The target was the transcriptional regulatory protein DegU from Amycolatopsis.

Target sequence: MNNSIGSSETAARASVAVAVHSSDVMSKLGMTRLLAAERRFKLLTEASEFAAADVILLIEESVRGETLALPERIRAASPLKTPPRCVIVADDCPESLLLPAIGCGLAALLPRGEIDTGALIRTIAGVSRGAVDLPPPLQACLLAELDRVVNEVLKPRGIMLSGVSAREREVLRLLAEGCDTDEIAAELVYSRSLIKNIIREVMDRYGLRNRSHAVAYAIRRGII

Starting nanobody, numbered sequentially rather than by an antibody scheme: QVQLQESGGGLVQPGGSLRLSCAASGFTFSNQLMYWVRQAPEKGLEWVSTIKGGAAKTYYKDSVKGRFTVSRDNAKNTLYLQMNSLKPEDAAQYYCATTIVDYDSVHKYRGQGTQVTVSS

A model of the two together, with the target as the first chain:
Amino acid sequence: MNNSIGSSETAARASVAVAVHSSDVMSKLGMTRLLAAERRFKLLTEASEFAAADVILLIEESVRGETLALPERIRAASPLKTPPRCVIVADDCPESLLLPAIGCGLAALLPRGEIDTGALIRTIAGVSRGAVDLPPPLQACLLAELDRVVNEVLKPRGIMLSGVSAREREVLRLLAEGCDTDEIAAELVYSRSLIKNIIREVMDRYGLRNRSHAVAYAIRRGII
Amino acid sequence: QVQLQESGGGLVQPGGSLRLSCAASGFTFSNQLMYWVRQAPEKGLEWVSTIKGGAAKTYYKDSVKGRFTVSRDNAKNTLYLQMNSLKPEDAAQYYCATTIVDYDSVHKYRGQGTQVTVSS
């Protein structure tokens, strides 16, 4: 048995496409130059290229509603099951934009004034693999906003927080409309086997006996 | 003006192979996300494969993984789909496609398509 120690995971390859955007041209140029030496990143600097991003990096003084429009468009137009997530470098993010930012794929928020290049690179790479890196005060704000939404929006409407993904919910909705597996796959642009697996997983998770039972359960629980 | 022109479709027997090509112009091809979709008679559009330009990552619908290979030649502004071990269920009109993001809009483009027929 060969017992090698010290194997490096730092293989030099352009494995992460990073869209770099700022409403301030100098901030965009500065960030692009800061990241240029990192061989793992392919930097995308023109909006027309951003659909290919693995991670969307936004640099602003403050997060505003218009800041979130670009990642929202990129994510909504993505043909992939896992649209890109966002890293935002900003000094301020109003609480009113917290839920919209999460909806646009926010995975990390970093302050502008104290950027450590190494930490930024690690954050981008981690987000490309599904990590989340939010500072503790923002985590507290997220929990408070979730509590408010549950109590002020969902509960008054009789809606319980569910463990069902948006993808699973949409499949269940189409089943309730009478669509078969082929029709659902075509409508959502997924494979037939993926649709079958989604339905099976939902049924297994809740102990449901068949598709009719799954639809009834989803309606009774406010999932659809 | 974005233009996409597919070619390489035809009639093939089950188990056979075809290579589709898509000539692209009117945008910076080398960094652009490109993908293939297909439409069988009386069916909706179905995603087949995606290739990202910036990091050259490829993605496949489960039913074609291992049989189809998407690739690109950035010097020729050409997207390819190598289709091996073709099955009757692969018969469809195949379209190459791209999505171009703008600051205030998203534009989806696809070509006229090329027909793939698989008959026993």

All structures and outcomes described here were computed, and none was measured experimentally.

The p.Ala55Leu mutant ranked far higher than the starting nanobody and became the running best. In CDR2, Ala55 had only grazed the target's Ala14, Ser15, Val16 and Ala17, whereas leucine packed against this stretch and against target Lys42. The longer nonpolar side chain probably filled space that a methyl group left open.

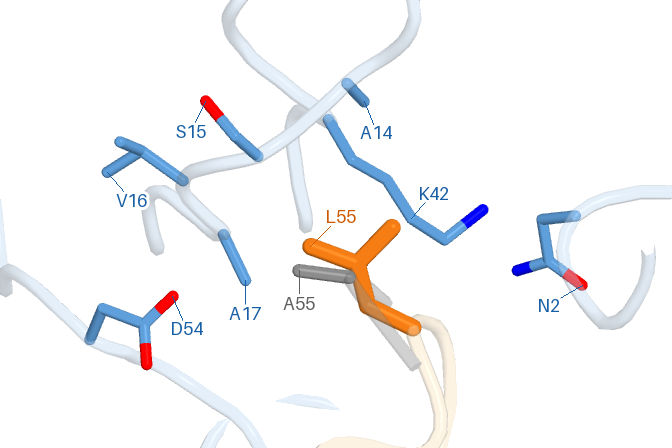
Close-up of p.Ala55Leu, with the old side chain in gray, the new one in orange, and target residues including Ala14 to Ala17 and Lys42 in blue. The close-ups each come from a single predicted structure, whose polar contacts are dashed; the text counts only contacts that most of the models share.

Adding p.Ala56His was computed to be favorable, and the substitution was carried forward. Neither alanine nor histidine made a steady contact with the target from this CDR2 position, so the contacts did not explain the gain.

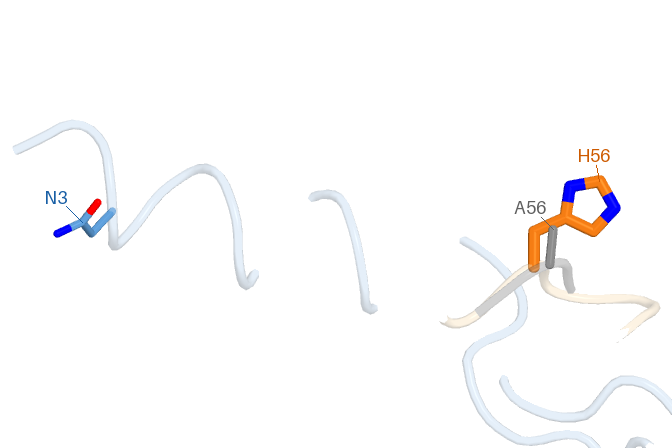
The p.Ala56His substitution, shown with target Asn3.

With p.Asn31Arg in CDR1, the modelled interface deteriorated sharply. Arginine kept the packing that asparagine had made against target Glu49 and added a salt bridge to it. The cause of the decline was not evident, but pairing opposite charges was not enough to improve the design, and Asn31 was retained.

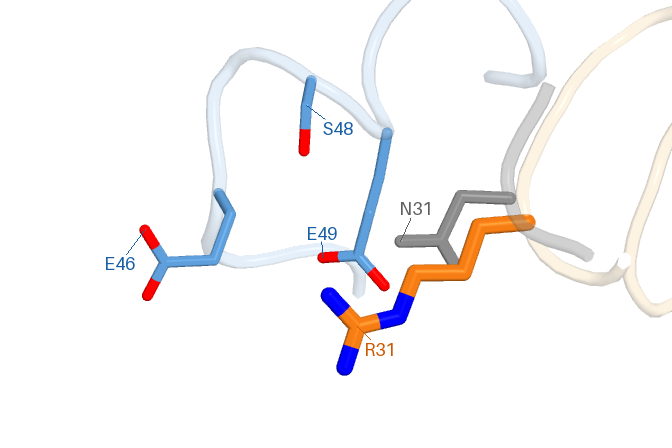
The p.Asn31Arg substitution beside target Glu46, Ser48 and Glu49.

The CDR3 mutant p.Tyr103Asp ranked lower than the running best. The binder's backbone hydrogen bond to target Arg73 survived, but the tyrosine's packing against target His21 and Ala47 disappeared. A short, charged side chain was probably a poor cover for that surface.

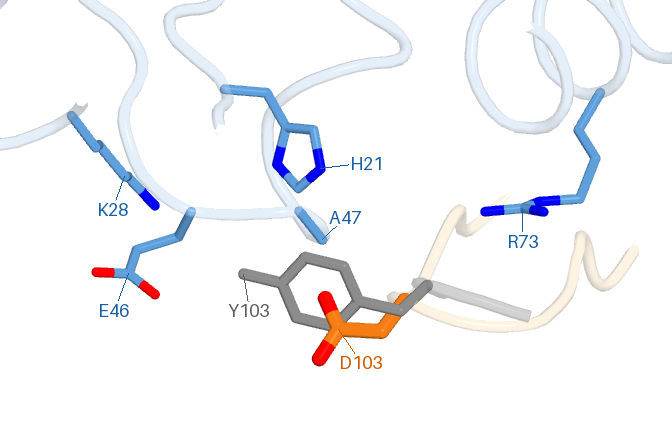
Close-up of p.Tyr103Asp with target His21, Lys28, Ala47 and Arg73.

Combining p.Gln32Trp with p.Tyr59Leu gave a mutant that ranked far worse. In the running best, Gln32 of CDR1 hydrogen-bonded to the backbone of target Ser48, and Tyr59 of CDR2 lay against target Leu80. The mutant could not be placed reliably on the target. Disruption of either contact might have been responsible, but neither substitution was tested alone.

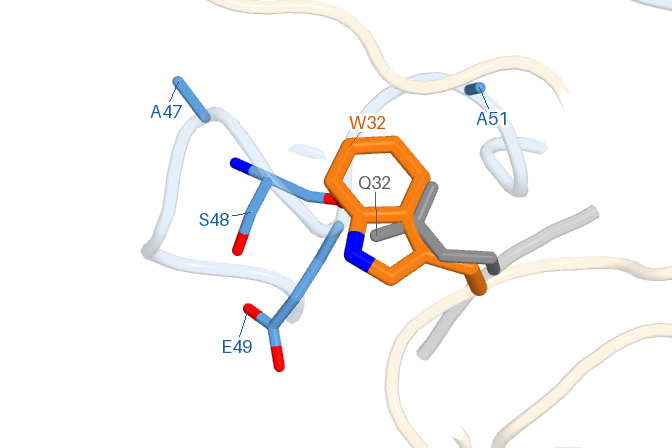
The p.Gln32Trp substitution near target Ala47, Ser48, Glu49 and Ala51.

The substitution p.Lys108Val was computed to be strongly unfavorable. Lys108 in CDR3 had rested against target Ala77, and the valine mutant yielded no dependable model of the complex. Valine may have lacked the reach of lysine, or its branching may have disturbed the loop.

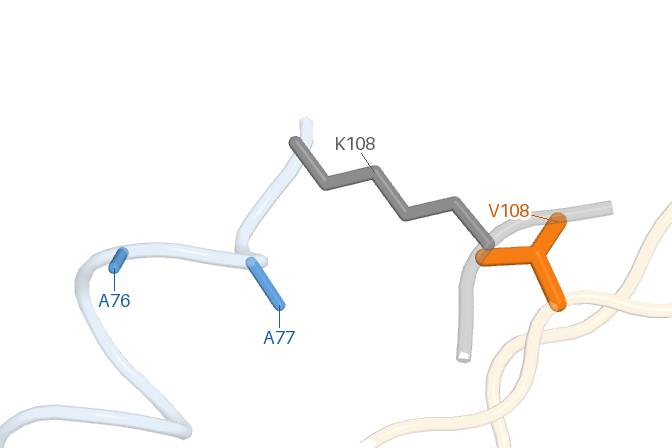
Close-up of p.Lys108Val with target Ala76 and Ala77.

The p.Tyr35Phe mutant ranked worse and was set aside. Both aromatic rings packed against target Pro79 from this CDR1 position, and binder Thr50 gained a contact with the same proline. The substitution removed only a hydroxyl group, and no lost target contact accounted for the result.

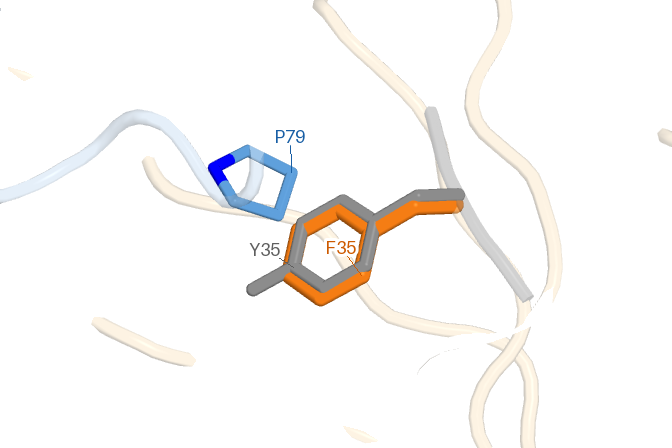
The p.Tyr35Phe substitution next to target Pro79.

When p.Leu55Ala and p.Asp102Ser were made together, the modelled interface deteriorated. The return to alanine gave up the packing against target Ala14 to Ala17 and Lys42, while CDR3 residue 102 stayed at the fringe of the interface. Contacts also shifted elsewhere: binder Leu33, Ile100 and Val101 gained some, and binder Thr99 lost its packing against target Ala77. Given the earlier result at position 55, removal of the leucine was the likelier cause.

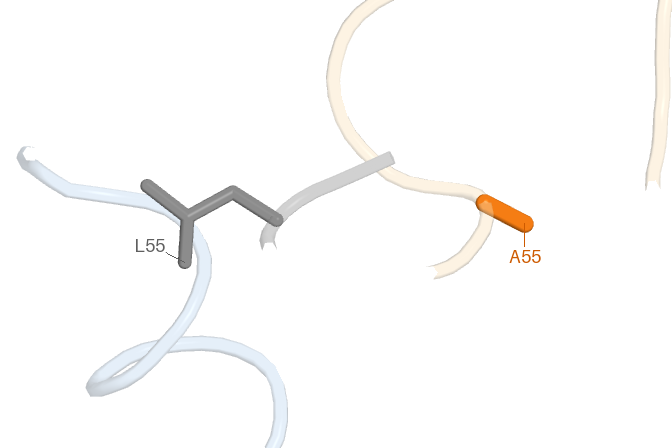
Close-up of p.Leu55Ala, with the old binder laid onto the new pose and no target residue near enough to be drawn.

The mutant carrying p.Gly53Ala and p.Ser105Asn ranked far lower. In CDR2, Gly53 had only brushed target Ala52, whereas alanine packed against target Lys42. CDR3 residue 105 remained in marginal contact with target Arg73. Although binder Leu33, Thr99 and Ile100 gained packing, binder Trp47, Lys52 and Leu55 lost theirs against target Leu80, Ala52 and Ser15, respectively. The added methyl group may have displaced CDR2, but the effects of the two substitutions could not be separated.

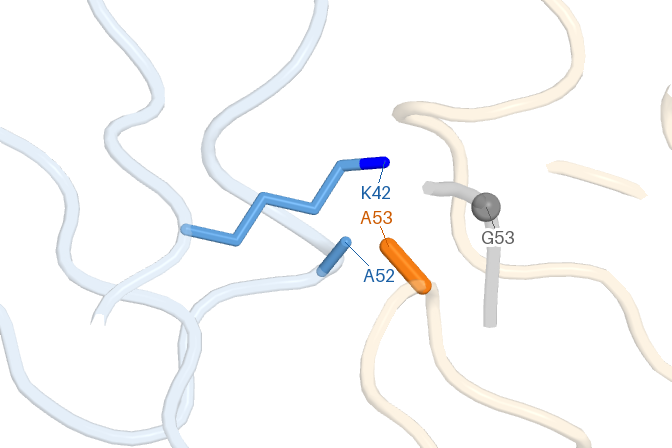
The p.Gly53Ala substitution with target Lys42 and Ala52.

With p.Gly54Phe, the modelled interface improved, and Phe54 joined Leu55 and His56 in the running best. Glycine had scarcely reached target Lys42, while the phenyl ring packed against target Lys42, Leu44, Glu49 and Ala52. The ring probably suited this patch because the carbon chains of lysine and glutamate extended the nonpolar surface of leucine and alanine. This apparently outweighed the packing lost between binder Asn31 and target Glu49, and between binder Leu55 and target Lys42.

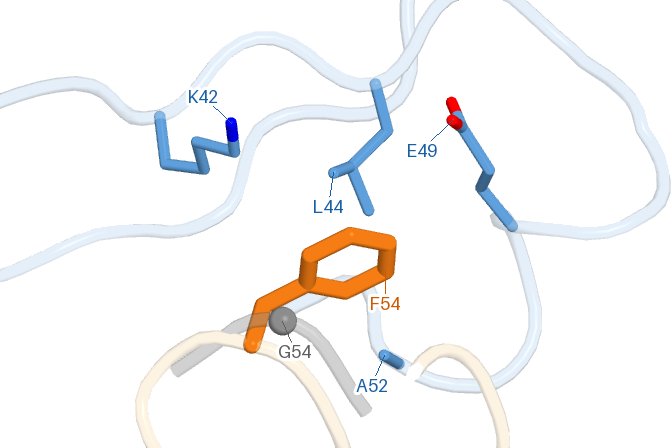
Close-up of p.Gly54Phe with target Lys42, Leu44, Glu49 and Ala52.

The p.Asp104Glu mutant ranked about level with the running best and was not adopted. Either acidic side chain at this CDR3 position only skimmed target Arg73, so the extra methylene group added no evident interaction.

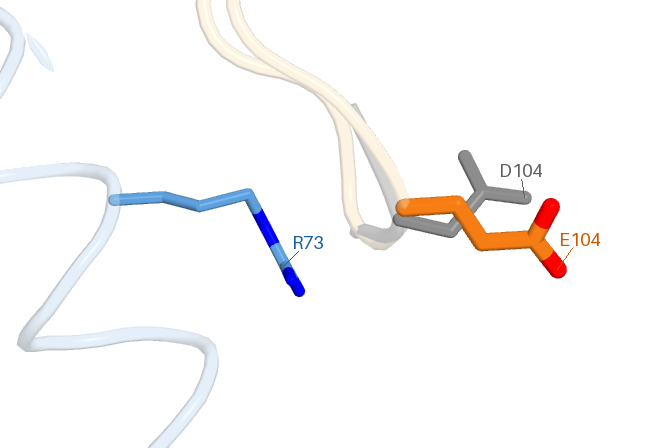
The p.Asp104Glu substitution near target Arg73.

Introducing p.Thr99Pro in CDR3 left the ranking essentially unchanged, and threonine was kept. Proline preserved the packing against target Ala77 but lacked threonine's hydrogen bond to that residue's backbone. Binder Trp47 also lost its packing against target Leu80. Neither lost contact appeared essential in this setting.

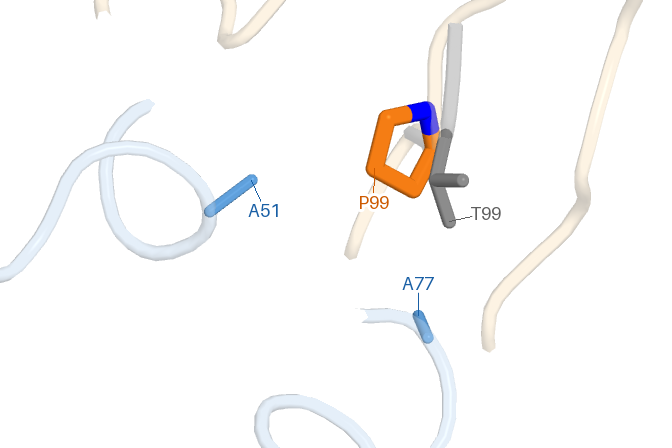
Close-up of p.Thr99Pro with target Ala51 and Ala77.

The pair p.Tyr35Thr and p.Asp102Ser ranked higher, and both entered the running best. Thr35 made only glancing contact with target Pro79, where tyrosine had packed, and Ser102, like aspartate, hardly engaged target Ala47, Leu70 or Arg73. Binder Asn31 regained its packing against target Glu49 and binder Thr50 met target Pro79, while binder Thr99 lost its hydrogen bond to target Ala77. The benefit may have come from this resettling of the interface, and it could not be assigned to either substitution alone.

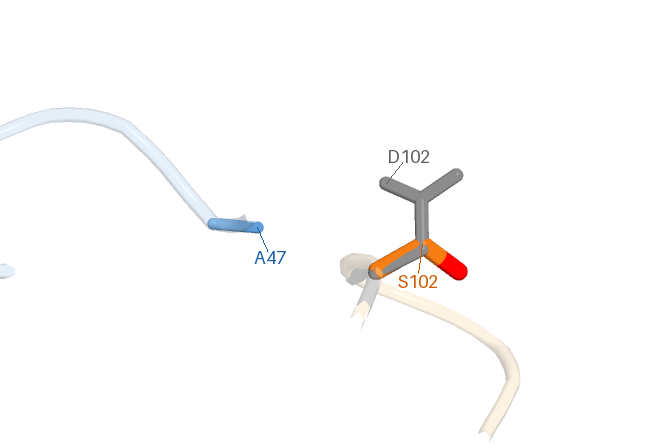
The p.Asp102Ser substitution, shown with target Ala47.

The substitution p.Tyr103Leu was computed to be roughly neutral and was not carried forward. Leucine retained the packing against target His21, Ala47 and Leu70, along with the backbone hydrogen bond to target Arg73. It gave up tyrosine's contact with target Phe50 and its hydrogen bonds to target Lys28 and the Ala47 backbone. Taken with the aspartate mutant, this suggested that nonpolar bulk mattered more here than the lost hydrogen bonds.

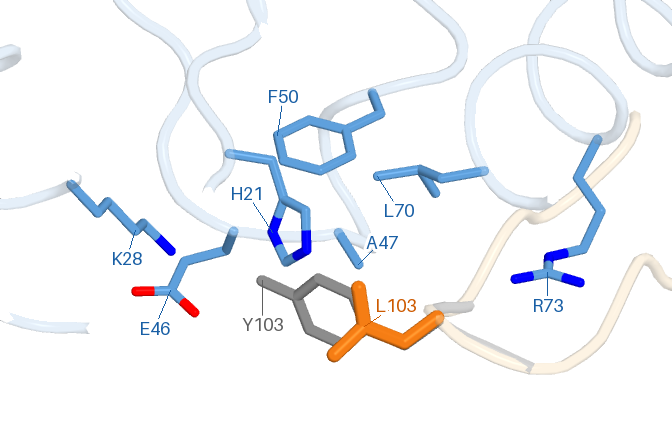
Close-up of p.Tyr103Leu with target His21, Lys28, Ala47, Phe50, Leu70 and Arg73.

The p.Val101Trp mutant ranked far worse. Val101 in CDR3 had packed against target Ala51, and with tryptophan the binder's placement became uncertain. The indole ring was probably too large for the space beside the target's helices.

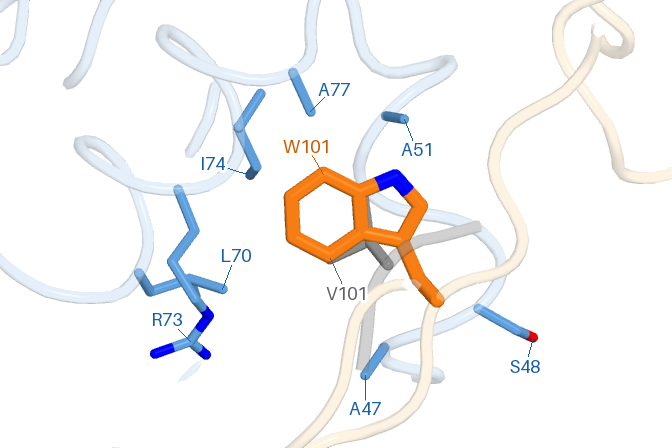
The p.Val101Trp substitution among target Ala47, Ser48, Ala51, Leu70, Arg73 and Ile74.

Together, p.Leu33Ile and p.Val101Gly were computed to be highly unfavorable. Leu33 in CDR1 had contacted target Ala51 and Pro79, sharing Ala51 with binder Val101, and no trustworthy arrangement of the mutant complex emerged. Glycine may have left a cavity or loosened CDR3, and isoleucine's different branching may also have contributed.

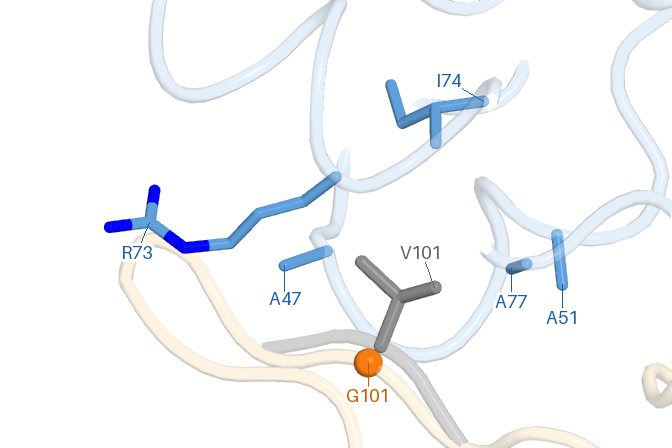
Close-up of p.Val101Gly, with the mutant laid onto the earlier design's pose near target Ala47, Ala51, Arg73, Ile74 and Ala77.

The best design of the series carried p.Tyr35Thr, p.Gly54Phe, p.Ala55Leu, p.Ala56His and p.Asp102Ser. It ranked far higher than the starting nanobody, and its interface was predicted with confidence.

Final sequence: QVQLQESGGGLVQPGGSLRLSCAASGFTFSNQLMTWVRQAPEKGLEWVSTIKGFLHKTYYKDSVKGRFTVSRDNAKNTLYLQMNSLKPEDAAQYYCATTIVSYDSVHKYRGQGTQVTVSS

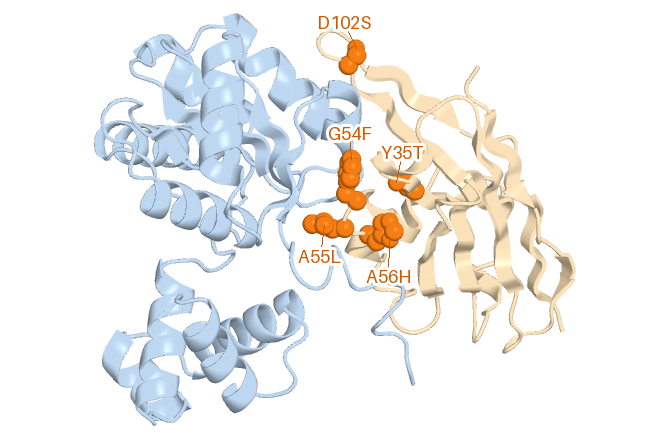
The whole final complex, with the target in pale blue, the binder in pale orange and the side chains that differ from the start as orange spheres.

Overall, the predictions favored large nonpolar side chains in CDR2: leucine at position 55 against target Ala14 to Ala17, and phenylalanine at 54 against the patch around target Leu44. In CDR3, they favored a compact valine at 101 against target Ala51, and tyrosine or leucine at 103 against target His21, Ala47 and Leu70. Binder His56 and the Thr35 and Ser102 pair were also preferred, without a clear direct contact to explain why.

The favored interface also covered target Pro79 and Leu80 with binder Leu33, Trp47, Thr50 and Tyr59. Its polar contacts included the hydrogen bond from binder Gln32 to target Ser48 and salt bridges from binder Lys52 and Lys57 to target Asp54, although those lysines were never varied. In the binder, the predictions argued against arginine at 31, phenylalanine at 35, tryptophan at 101, aspartate at 103 and valine at 108. They also disfavored, as pairs, Trp32 with Leu59, Ala53 with Asn105, and Ile33 with Gly101.